Mutating an antibody Fv against a TusA family sulfurtransferase

The target is a sulfurtransferase TusA family protein from Actinomycetes: MADVVIDCLGEFCPMPVIKLNKAVEKAAPGTTIEILSDDEGSKVDIPVWCRMRGQELVSQEARDGGWAFVVKVA

The starting Fv, numbered sequentially along each chain, is: VH: EVQLVESGGGLVQPGGSLRLSCAASGFTFINDLMSWVRQAPGKGLEWVASIYPSRQTSDYADSVKGRFTISADTSKNTAYLQMNSLRAEDTAVYYCARLDVDDEALDLWGQGTLVTVSS VL: DIQMTQSPSSLSASVGDRVTITCRASQDIDDFLAWYQQKPGKAPKLLIYSADKLQSGVPSRFSGSGSGTDFTLTISSLQPEDFATYYCQQYDSQRFTFGQGTKVEIK

Here is the predicted structure of the unmutated complex.
């Protein structure tokens, strides 16, 4: 169970990444953030963002109508 | 120097068409959200449309959906707004603006280009 | 779409006054709220993002506060160059919406 949940269903890129970036900046290291997105671009953009910012992408799971990404703040 | 420059505004009759351009310089906008925001004379700001060029995904205000098309040509570092079926209420100064993912807001605006729709 | 309501629509103030402008969102927008200043004939200028973060180059007399639905822009000591129209804008959704604007005039 993630510490923070960001609901980005119905939003297109780059909104999910913008919200993820803000949540990571606010959070202490070790915080888990779940971000929900049904935008096809997020399947690439969120993992790429995590690599570029040195954040751990813990999981990426298909959900009804979209995906759930879990990021652990480094 | 980072800037946006709009062009293509002018006088057009109702039912006409016009294409606006927004040329970016000093940065490449492929990973920015590019937006058009308009302001009718003496009125406030109204968002019109946005495009994310990296994914070519776009969204529109209900007032212009079906009549306006936003596009981006990353090879020319230019965004466009194709305006069809123009109405008098579309008369406004049209600004293009950029949202950088890291900046979280519309931090860069052009000077605006005036569109007048009148008989 | 998310409605943004500013108050007041206009105000008159003197140099040195403390000015407060409020903005209310029709639903919770967390802190995805920006404030812009616009002078006649010019493009809007970003002042505040994330509700309370000052944009680079903006004087420290400007400050923002709030989260959720109620937000405030404060000018602690109004200067001659601050007479302008101010707009709030939500970016919680990619379908951006602006408040109607608040015109700050010389008393």
């Amino acid at each position: 169970m993630a510490d923070v949940v960001i609901d980005c269903l119905g939003e297109f890129c780059p909104m999910p990444v913008i919200k993820l970036n803000k949540a990571v900046e606010k959070a202490a290291p070790g915080t888990t953030i779940e971000i929900l997105s049904d935008d096809e671009g997020s399947k690439v953009d969120i993992p790429v963002w995590c690599r570029m910012r040195g954040q751990e992408l813990v999981s990426q799971e298909a959900r009804d109508g979209g995906w759930a990404f879990v990021v652990k703040v480094a | 120097e980072v800037q946006l420059v709009e062009s293509g505004g002018g006088l057009v009759q109702p039912g006409g068409s016009l294409r606006l351009s927004c040329a970016a310089s000093g940065f490449t906008f492929i990973n920015d959200l590019m937006s058009w925001v308009r302001q009718a004379p003496g009125k406030g700001l109204e968002w019109v449309a946005s495009i994310y060029p990296s994914r070519q995904t776009s969204d529109y205000a209900d007032s212009v959906k079906g009549r306006f098309t936003i596009s981006a040509d990353t090879s020319k570092n230019t965004a466009y707004l194709q305006m069809n079926s123009l109405r008098a209420e579309d008369t406004a100064v049209y600004y293009c603006a950029r949202l950088d993912v890291d900046d979280e807001a519309l931090d860069l605006w052009g000077q605006g280009t005036l569109v007048t729709v009148s008989s | 779409d998310i409605q943004m309501t500013q108050s007041p629509s206009s105000l008159s103030a003197s140099v040195g006054d403390r000015v407060t402008i409020t903005c209310r969102a029709s639903q919770d927008i967390d802190d995805f709220l920006a404030w812009y200043q616009q002078k006649p004939g010019k493009a809007p200028k970003l002042l505040i993002y994330s509700a309370d973060k000052l944009q680079s180059g903006v004087p420290s007399r400007f400050s923002g506060s709030g989260s959720g639905t109620d937000f405030t822009l404060t000018i602690s000591s109004l200067q001659p160059e601050d007479f302008a129209t101010y707009y709030c804008q939500q970016y919680d959704s990619q379908r951006f919406t602006f408040g109607q604007g608040t015109k700050v005039e010389i008393k």

All structures here are modeled, so every effect on binding is a prediction and not a measurement.

1. Light Phe32, in CDR-L1, lies against the target's Lys19 and Lys22. What happens on mutating Phe32 to Tyr? Result: The design is level with the start by the score and is set aside. Tyrosine touches the same lysines, so its hydroxyl seems to add little.

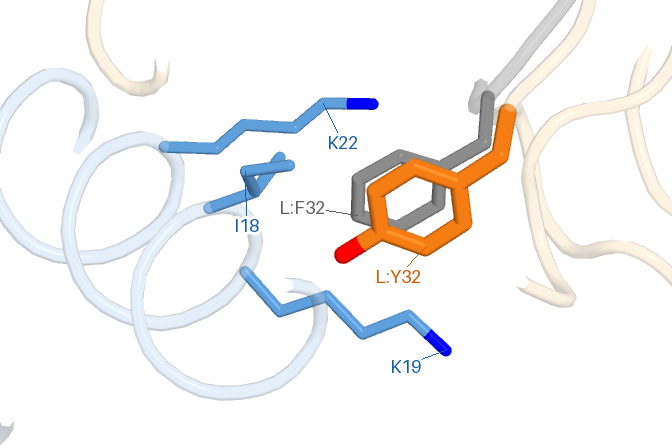
Light Phe32 to Tyr beside target Lys19 and Lys22, with the old side chain gray, the new one orange and target residues blue. Here and below, any dashes link polar atoms that lie close in one sampled model; a bond that most other predictions lack is treated as absent in the text.

2. Heavy Leu99 meets the target's Ile18, and light Gln94 meets its Phe12 and Met15. How do Leu99 to Ile and Gln94 to Ala fare together? Result: The pair is expected to hurt and is dropped. Ile99 only grazes Ile18, Ala94 keeps just Met15, and heavy Thr57 also leaves Phe12. Thinner cover of these hydrophobic residues is a plausible cause, though either mutation could be responsible.

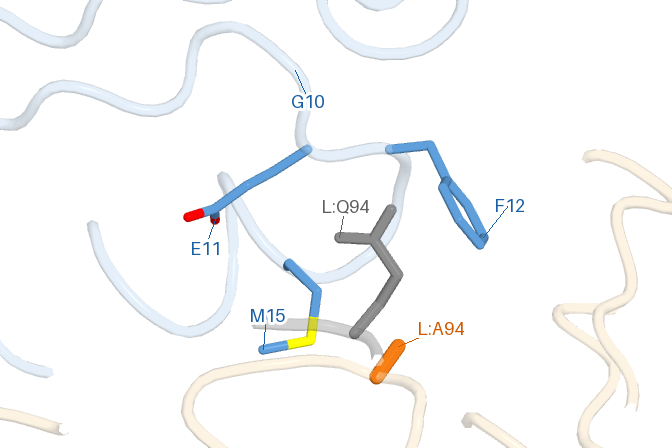
Light Gln94 to Ala near target Phe12 and Met15.

3. Heavy Ser50 has no lasting target contact, while light Asp31 forms salt bridges with the target's Lys22 and Lys26. What follows from Ser50 to Arg with Asp31 to Glu? Result: This design is inferior by the score, so the start stays. Arg50 bonds to the target's Cys13 backbone and Glu31 keeps both bridges. However, Lys22 loses a backbone hydrogen bond with light residue 31 and a bridge with heavy Glu104, and now sits near light Lys53. Poorer surroundings for Lys22 may explain the loss.

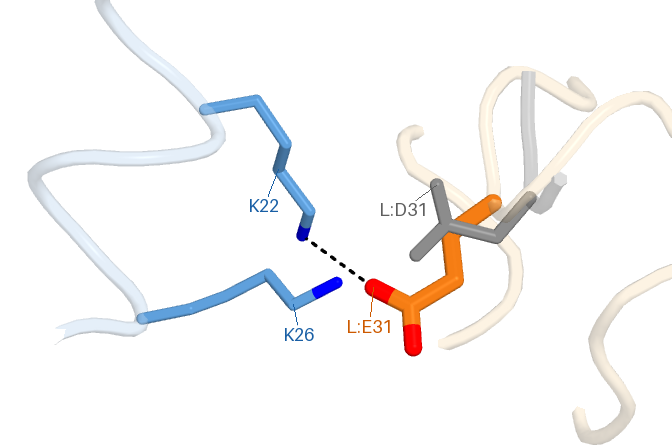
Light Asp31 to Glu with target Lys22 and Lys26.

4. Heavy Arg55, in CDR-H2, rests on the target's Gly41 and Val44 and pairs with its Asp45. What does Arg55 to Trp do? Result: The mutation is expected to help, and this becomes the best design so far. Tryptophan contacts all three residues plus Cys13, and hydrogen-bonds to Asp45. The gain may come from broader contact, or from shedding a flexible, charged side chain that is costly to bury.

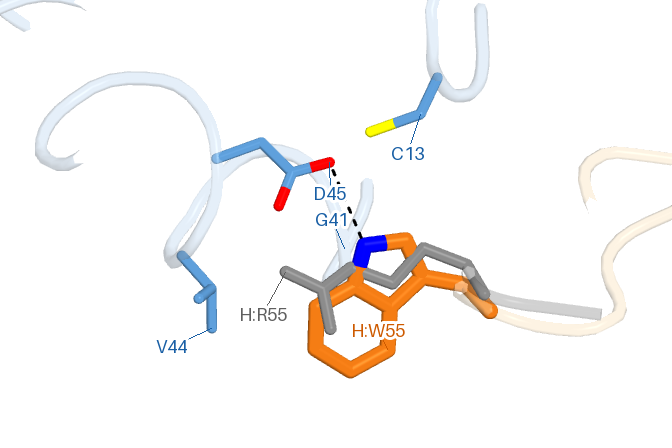
Heavy Arg55 to Trp among target Cys13, Gly41, Val44 and Asp45.

5. Heavy Trp55 now spans the target's Cys13, Gly41, Val44 and Asp45. How does Trp55 to Thr compare? Result: The score is about the same, and tryptophan stays. Threonine merely brushes Gly41, but heavy Tyr52 picks up a hydrogen bond to Asp45. The large ring therefore seems dispensable, and removing arginine may have mattered more.

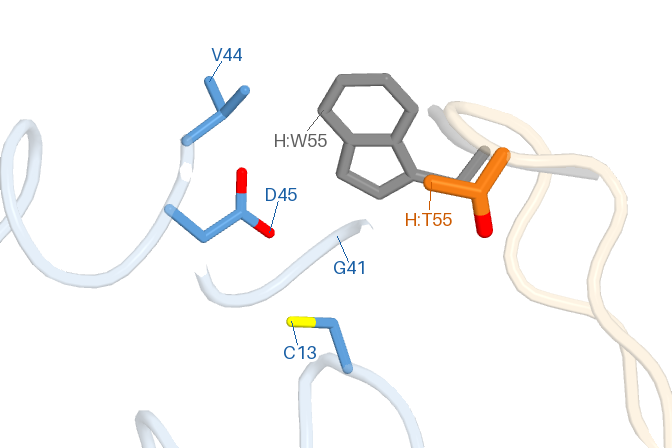
Heavy Trp55 to Thr near target Gly41, Val44 and Asp45.

6. Light Ser93, in CDR-L3, just reaches the target's Met15. What comes of Ser93 to Leu? Result: No real change is expected, and serine remains. Leucine leans on the target's Glu11 while heavy Trp55 loses Cys13. A greasy side chain probably earns little beside an acid.

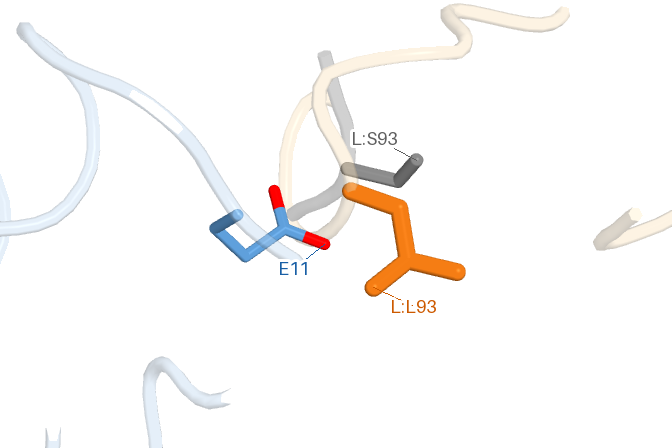
Light Ser93 to Leu beside target Glu11.

7. Heavy Tyr52 covers the target's Phe12, Cys13 and Pro14, and heavy Glu104 touches its Ile18 and bridges to Lys22. What is the effect of Tyr52 to Lys with Glu104 to Pro? Result: Together they are expected to hurt, and neither is kept. Lys52 gains a salt bridge to Asp45 but gives up Phe12 and Pro14, while Pro104 keeps only Ile18. The new bridge probably cannot repay the lost ring contacts and Lys22 pairing.

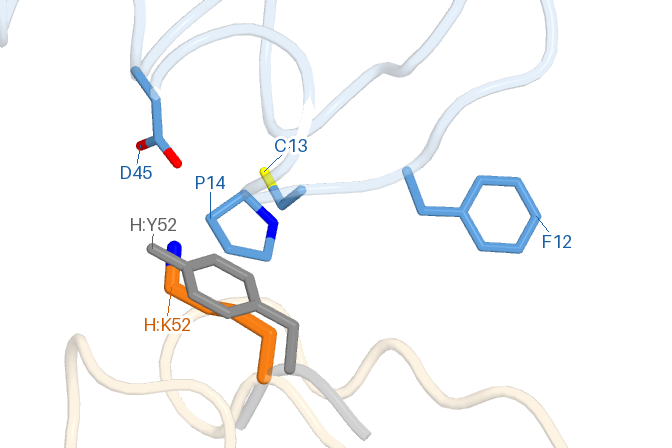
Heavy Tyr52 to Lys with target Phe12, Cys13, Pro14 and Asp45.

8. Heavy Ser58, in CDR-H2, skims the target's Phe12. Does Ser58 to Gly make a difference? Result: By the score it is a tie, and serine is retained. Glycine skims Phe12 too, suggesting that this side chain does little work.

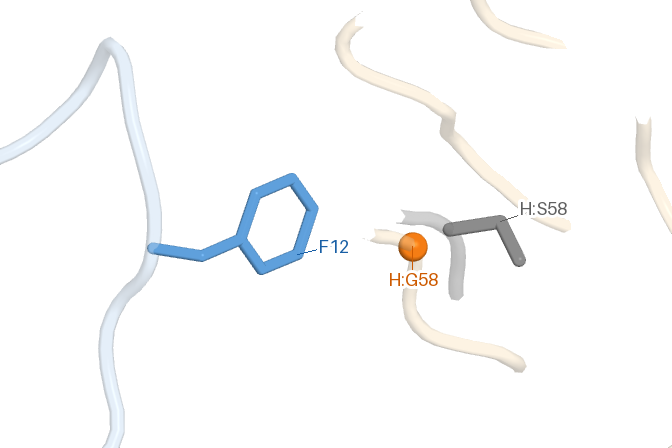
Heavy Ser58 to Gly near target Phe12.

9. Heavy Val101 sits on the target's Pro14 and Ile18, and light Asp92 holds its Lys19 through a salt bridge and a backbone hydrogen bond. Where do Val101 to Asp and Asp92 to Tyr lead? Result: This design is superior by the score, and both mutations carry forward. Tyr92 keeps the backbone bond and lies along Lys19, whose hydrocarbon stem may suit a ring. Asp101 hardly meets Ile18, and heavy Asp102 loses its bridge to the target's Arg53. With so much lost, the contacts do not fully explain the gain, and neither mutation can be credited alone.

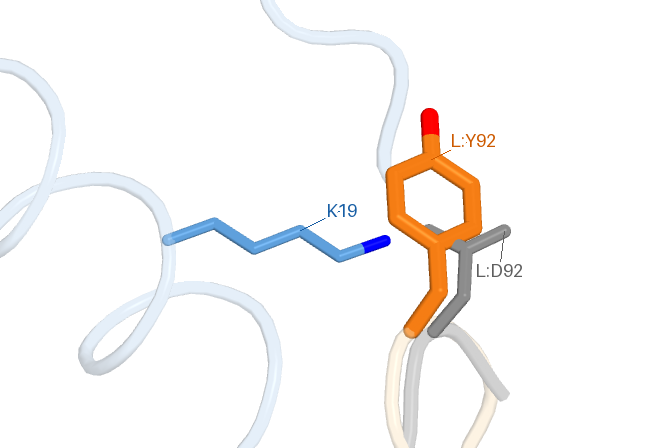
Light Asp92 to Tyr beside target Lys19.

10. Heavy Glu104 now has no consistent target contact, and light Phe32 still meets the target's Lys19 and Lys22. What about Glu104 to Asp with Phe32 to Tyr? Result: The pair is expected to be neutral and is left out. Asp104 also stays clear of the target and Tyr32 meets the same lysines, so the interface hardly changes.

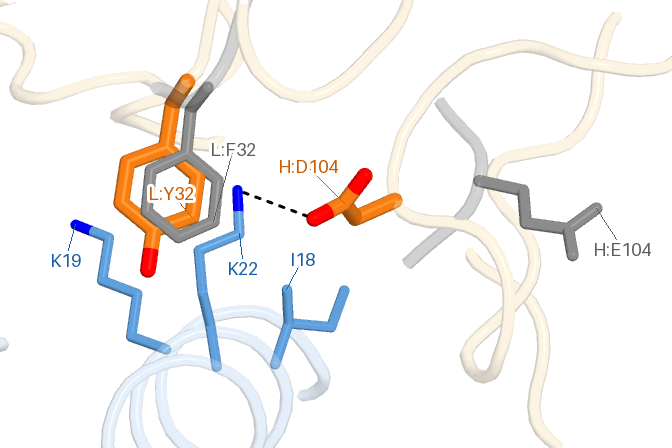
Light Phe32 to Tyr, made with heavy Glu104 to Asp, near target Lys19 and Lys22.

11. Light Phe32 flanks the target's Lys19 and Lys22 in the best design so far. How does Phe32 to Tyr do alone in this background? Result: Again the score hardly moves, and phenylalanine stays. Both lysine contacts persist, so the two rings appear interchangeable.

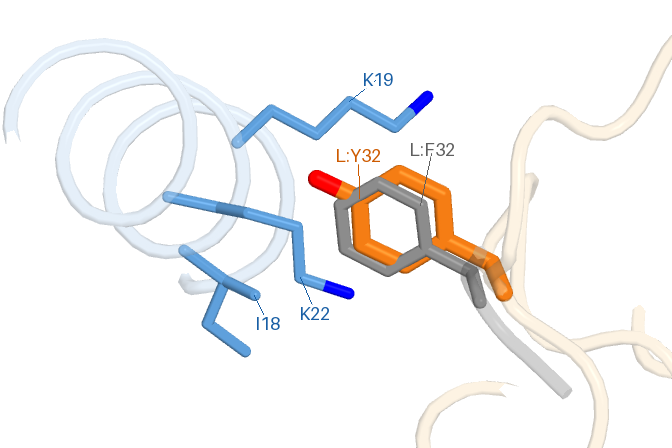
Light Phe32 to Tyr with target Ile18, Lys19 and Lys22.

12. Heavy Ser58 lies at the edge of the target's Phe12, and light Phe32 against its Lys19 and Lys22. What do Ser58 to Gly and Phe32 to Ile bring? Result: They are expected neither to help nor to hurt, and are not adopted. Gly58 remains marginal, and Ile32 reaches both lysines. Light position 32 seems to need nonpolar bulk, but not necessarily a ring.

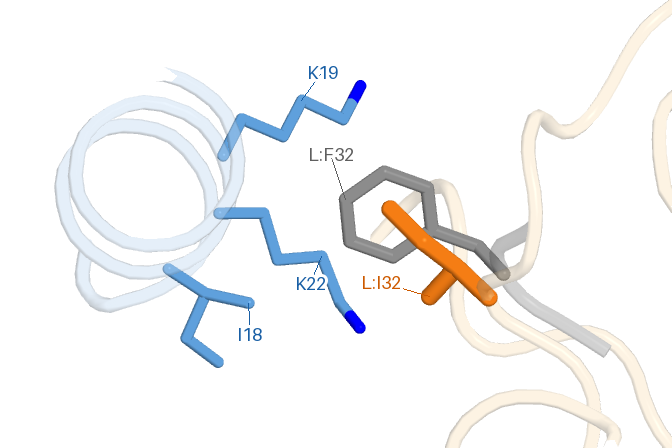
Light Phe32 to Ile beside target Lys19 and Lys22.

13. Heavy Asp100 grazes the target's Ile18, and light Tyr91 grazes its Met15 and Lys22. How do Asp100 to Ser and Tyr91 to Val turn out? Result: The score is on a par with the best design so far, which stands. Ser100 still brushes Ile18, Val91 brushes only Met15, and heavy Asp102 regains its bridge to Arg53. Both mutated positions look peripheral.

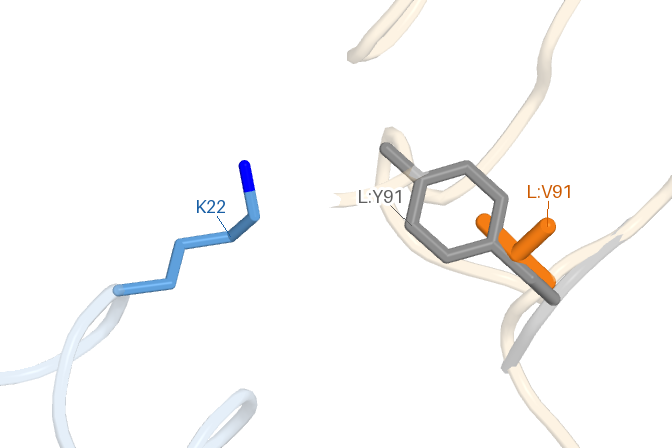
Light Tyr91 to Val near target Lys22.

14. Heavy Asp103, in CDR-H3, rests against the target's Ile18. What results from Asp103 to Ile? Result: Little change is expected, and aspartate stays. Isoleucine makes no sustained contact, while heavy Asp101 and Glu104 take up Ile18, perhaps compensating. Hydrophobicity alone seems to buy nothing here.

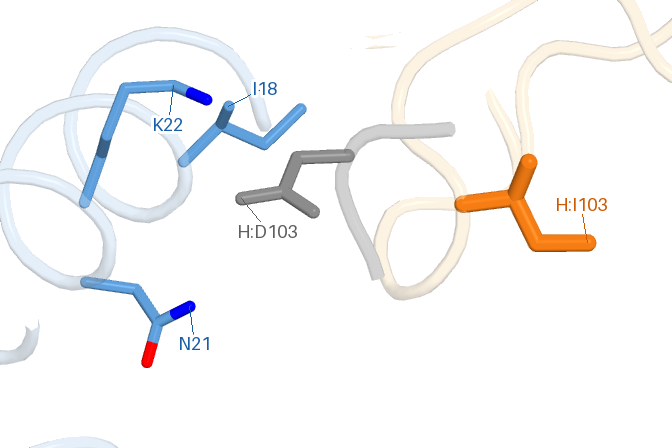
Heavy Asp103 to Ile near target Ile18, Asn21 and Lys22.

15. Heavy Ser54 makes no regular target contact, and heavy Asp103 touches the target's Ile18. What happens with Ser54 to Lys and Asp103 to Tyr? Result: The combination is expected to help and becomes the best design so far. Lys54 forms a salt bridge with Asp45, Tyr103 spreads over Val17, Ile18 and Asn21, and heavy Leu99 returns to Ile18. A matching charge and a ring that reaches along the helix could both contribute.

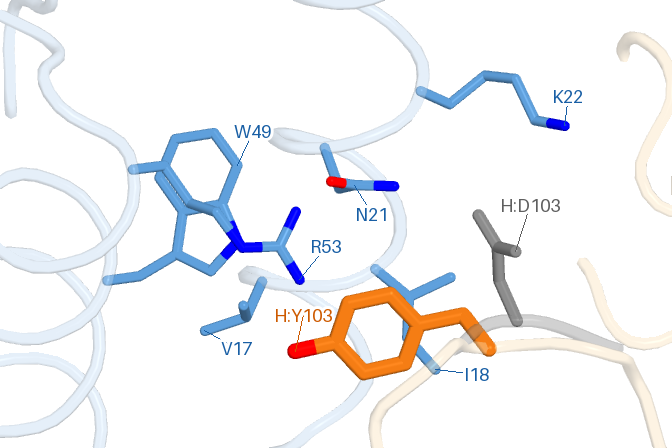
Heavy Asp103 to Tyr with target Val17, Ile18 and Asn21.

16. Heavy Trp55 contacts the target's Gly41, Val44 and Asp45, and heavy Tyr103 its Val17, Ile18 and Asn21. How do Trp55 to Arg and Tyr103 to Ile compare? Result: The design is inferior by the score and is discarded. Arg55 bridges to Asp45 but loses Val44, Ile103 falls out of contact, and Leu99 leaves Ile18. Both mutations probably cost something, although their shares cannot be separated.

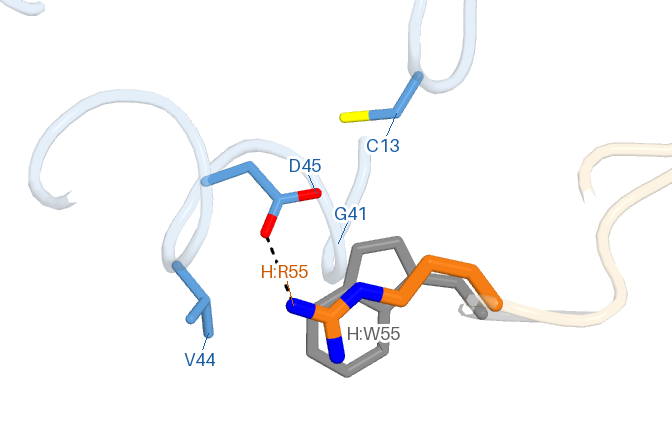
Heavy Trp55 to Arg near target Gly41, Val44 and Asp45.

17. Heavy Thr57 lies against the target's Phe12, and heavy Tyr103 covers its Val17, Ile18 and Asn21. What follows from Thr57 to Ile with Tyr103 to Val? Result: This pair is expected to hurt severely and is not kept. Ile57 still meets Phe12, but Val103 holds no contact. Heavy Leu99 and light Phe32 both lose Ile18, and light Gln94 loses its bond to the Phe12 backbone. Uncovering the helix is a likely cause, though Ile57 may share the blame.

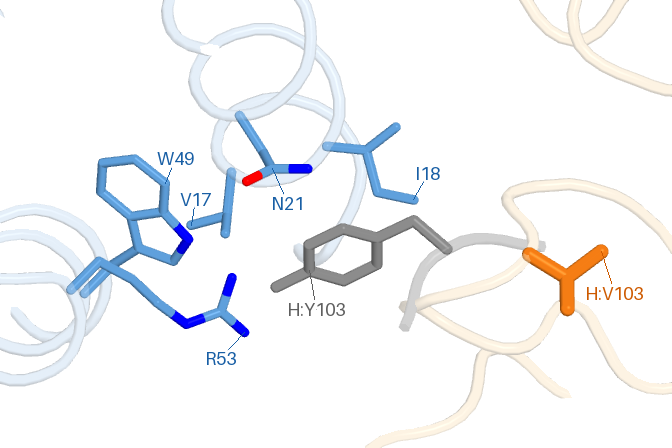
Heavy Tyr103 to Val near target Val17, Ile18 and Asn21.

Design 15 is the overall best, far superior to the start by the score and with a confidently predicted interface. It carries heavy Ser54 to Lys, Arg55 to Trp, Val101 to Asp and Asp103 to Tyr, plus light Asp92 to Tyr: VH: EVQLVESGGGLVQPGGSLRLSCAASGFTFINDLMSWVRQAPGKGLEWVASIYPKWQTSDYADSVKGRFTISADTSKNTAYLQMNSLRAEDTAVYYCARLDDDYEALDLWGQGTLVTVSS VL: DIQMTQSPSSLSASVGDRVTITCRASQDIDDFLAWYQQKPGKAPKLLIYSADKLQSGVPSRFSGSGSGTDFTLTISSLQPEDFATYYCQQYYSQRFTFGQGTKVEIK

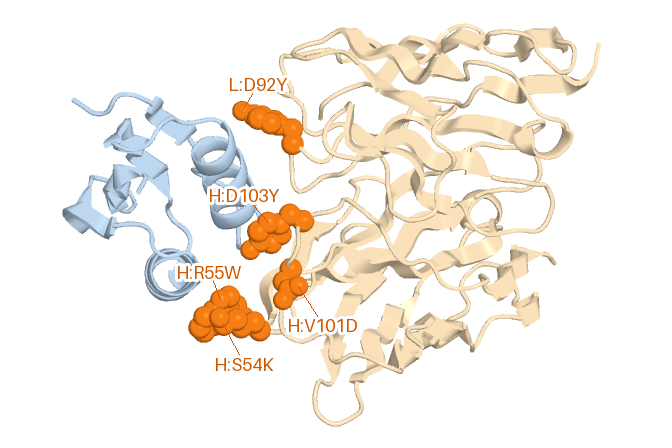
The final complex, with the target pale blue, the binder pale orange and side chains that differ from the start as orange spheres.

The predictions favor broad cover of the target's hydrophobic residues, with complementary charges alongside. Its Phe12 to Pro14 loop is held by heavy Leu33, Tyr52, Thr57 and Asp59 and light Gln94, and appears to prefer a ring at heavy 52 and a long polar side chain at light 94. The helix face around its Val17 and Ile18 suits leucine at heavy 99 and a large aromatic at heavy 103. Near its Asp45, the models favor lysine at heavy 54 and an uncharged residue at heavy 55, where tryptophan and threonine perform alike.

The target's Lys19 and Lys22 accept nonpolar bulk along their stems, from light 32 and, for Lys19, light Tyr92. Light Asp30 and Asp31 supply negative charge for Lys26, with Asp31 also pairing with Lys22.

The predictions argue against arginine at heavy 55. They also disfavor small branched residues in place of heavy Tyr103, trading heavy Tyr52 for a charge, and trimming light Gln94, although these three lessons come from paired mutations and are less certain.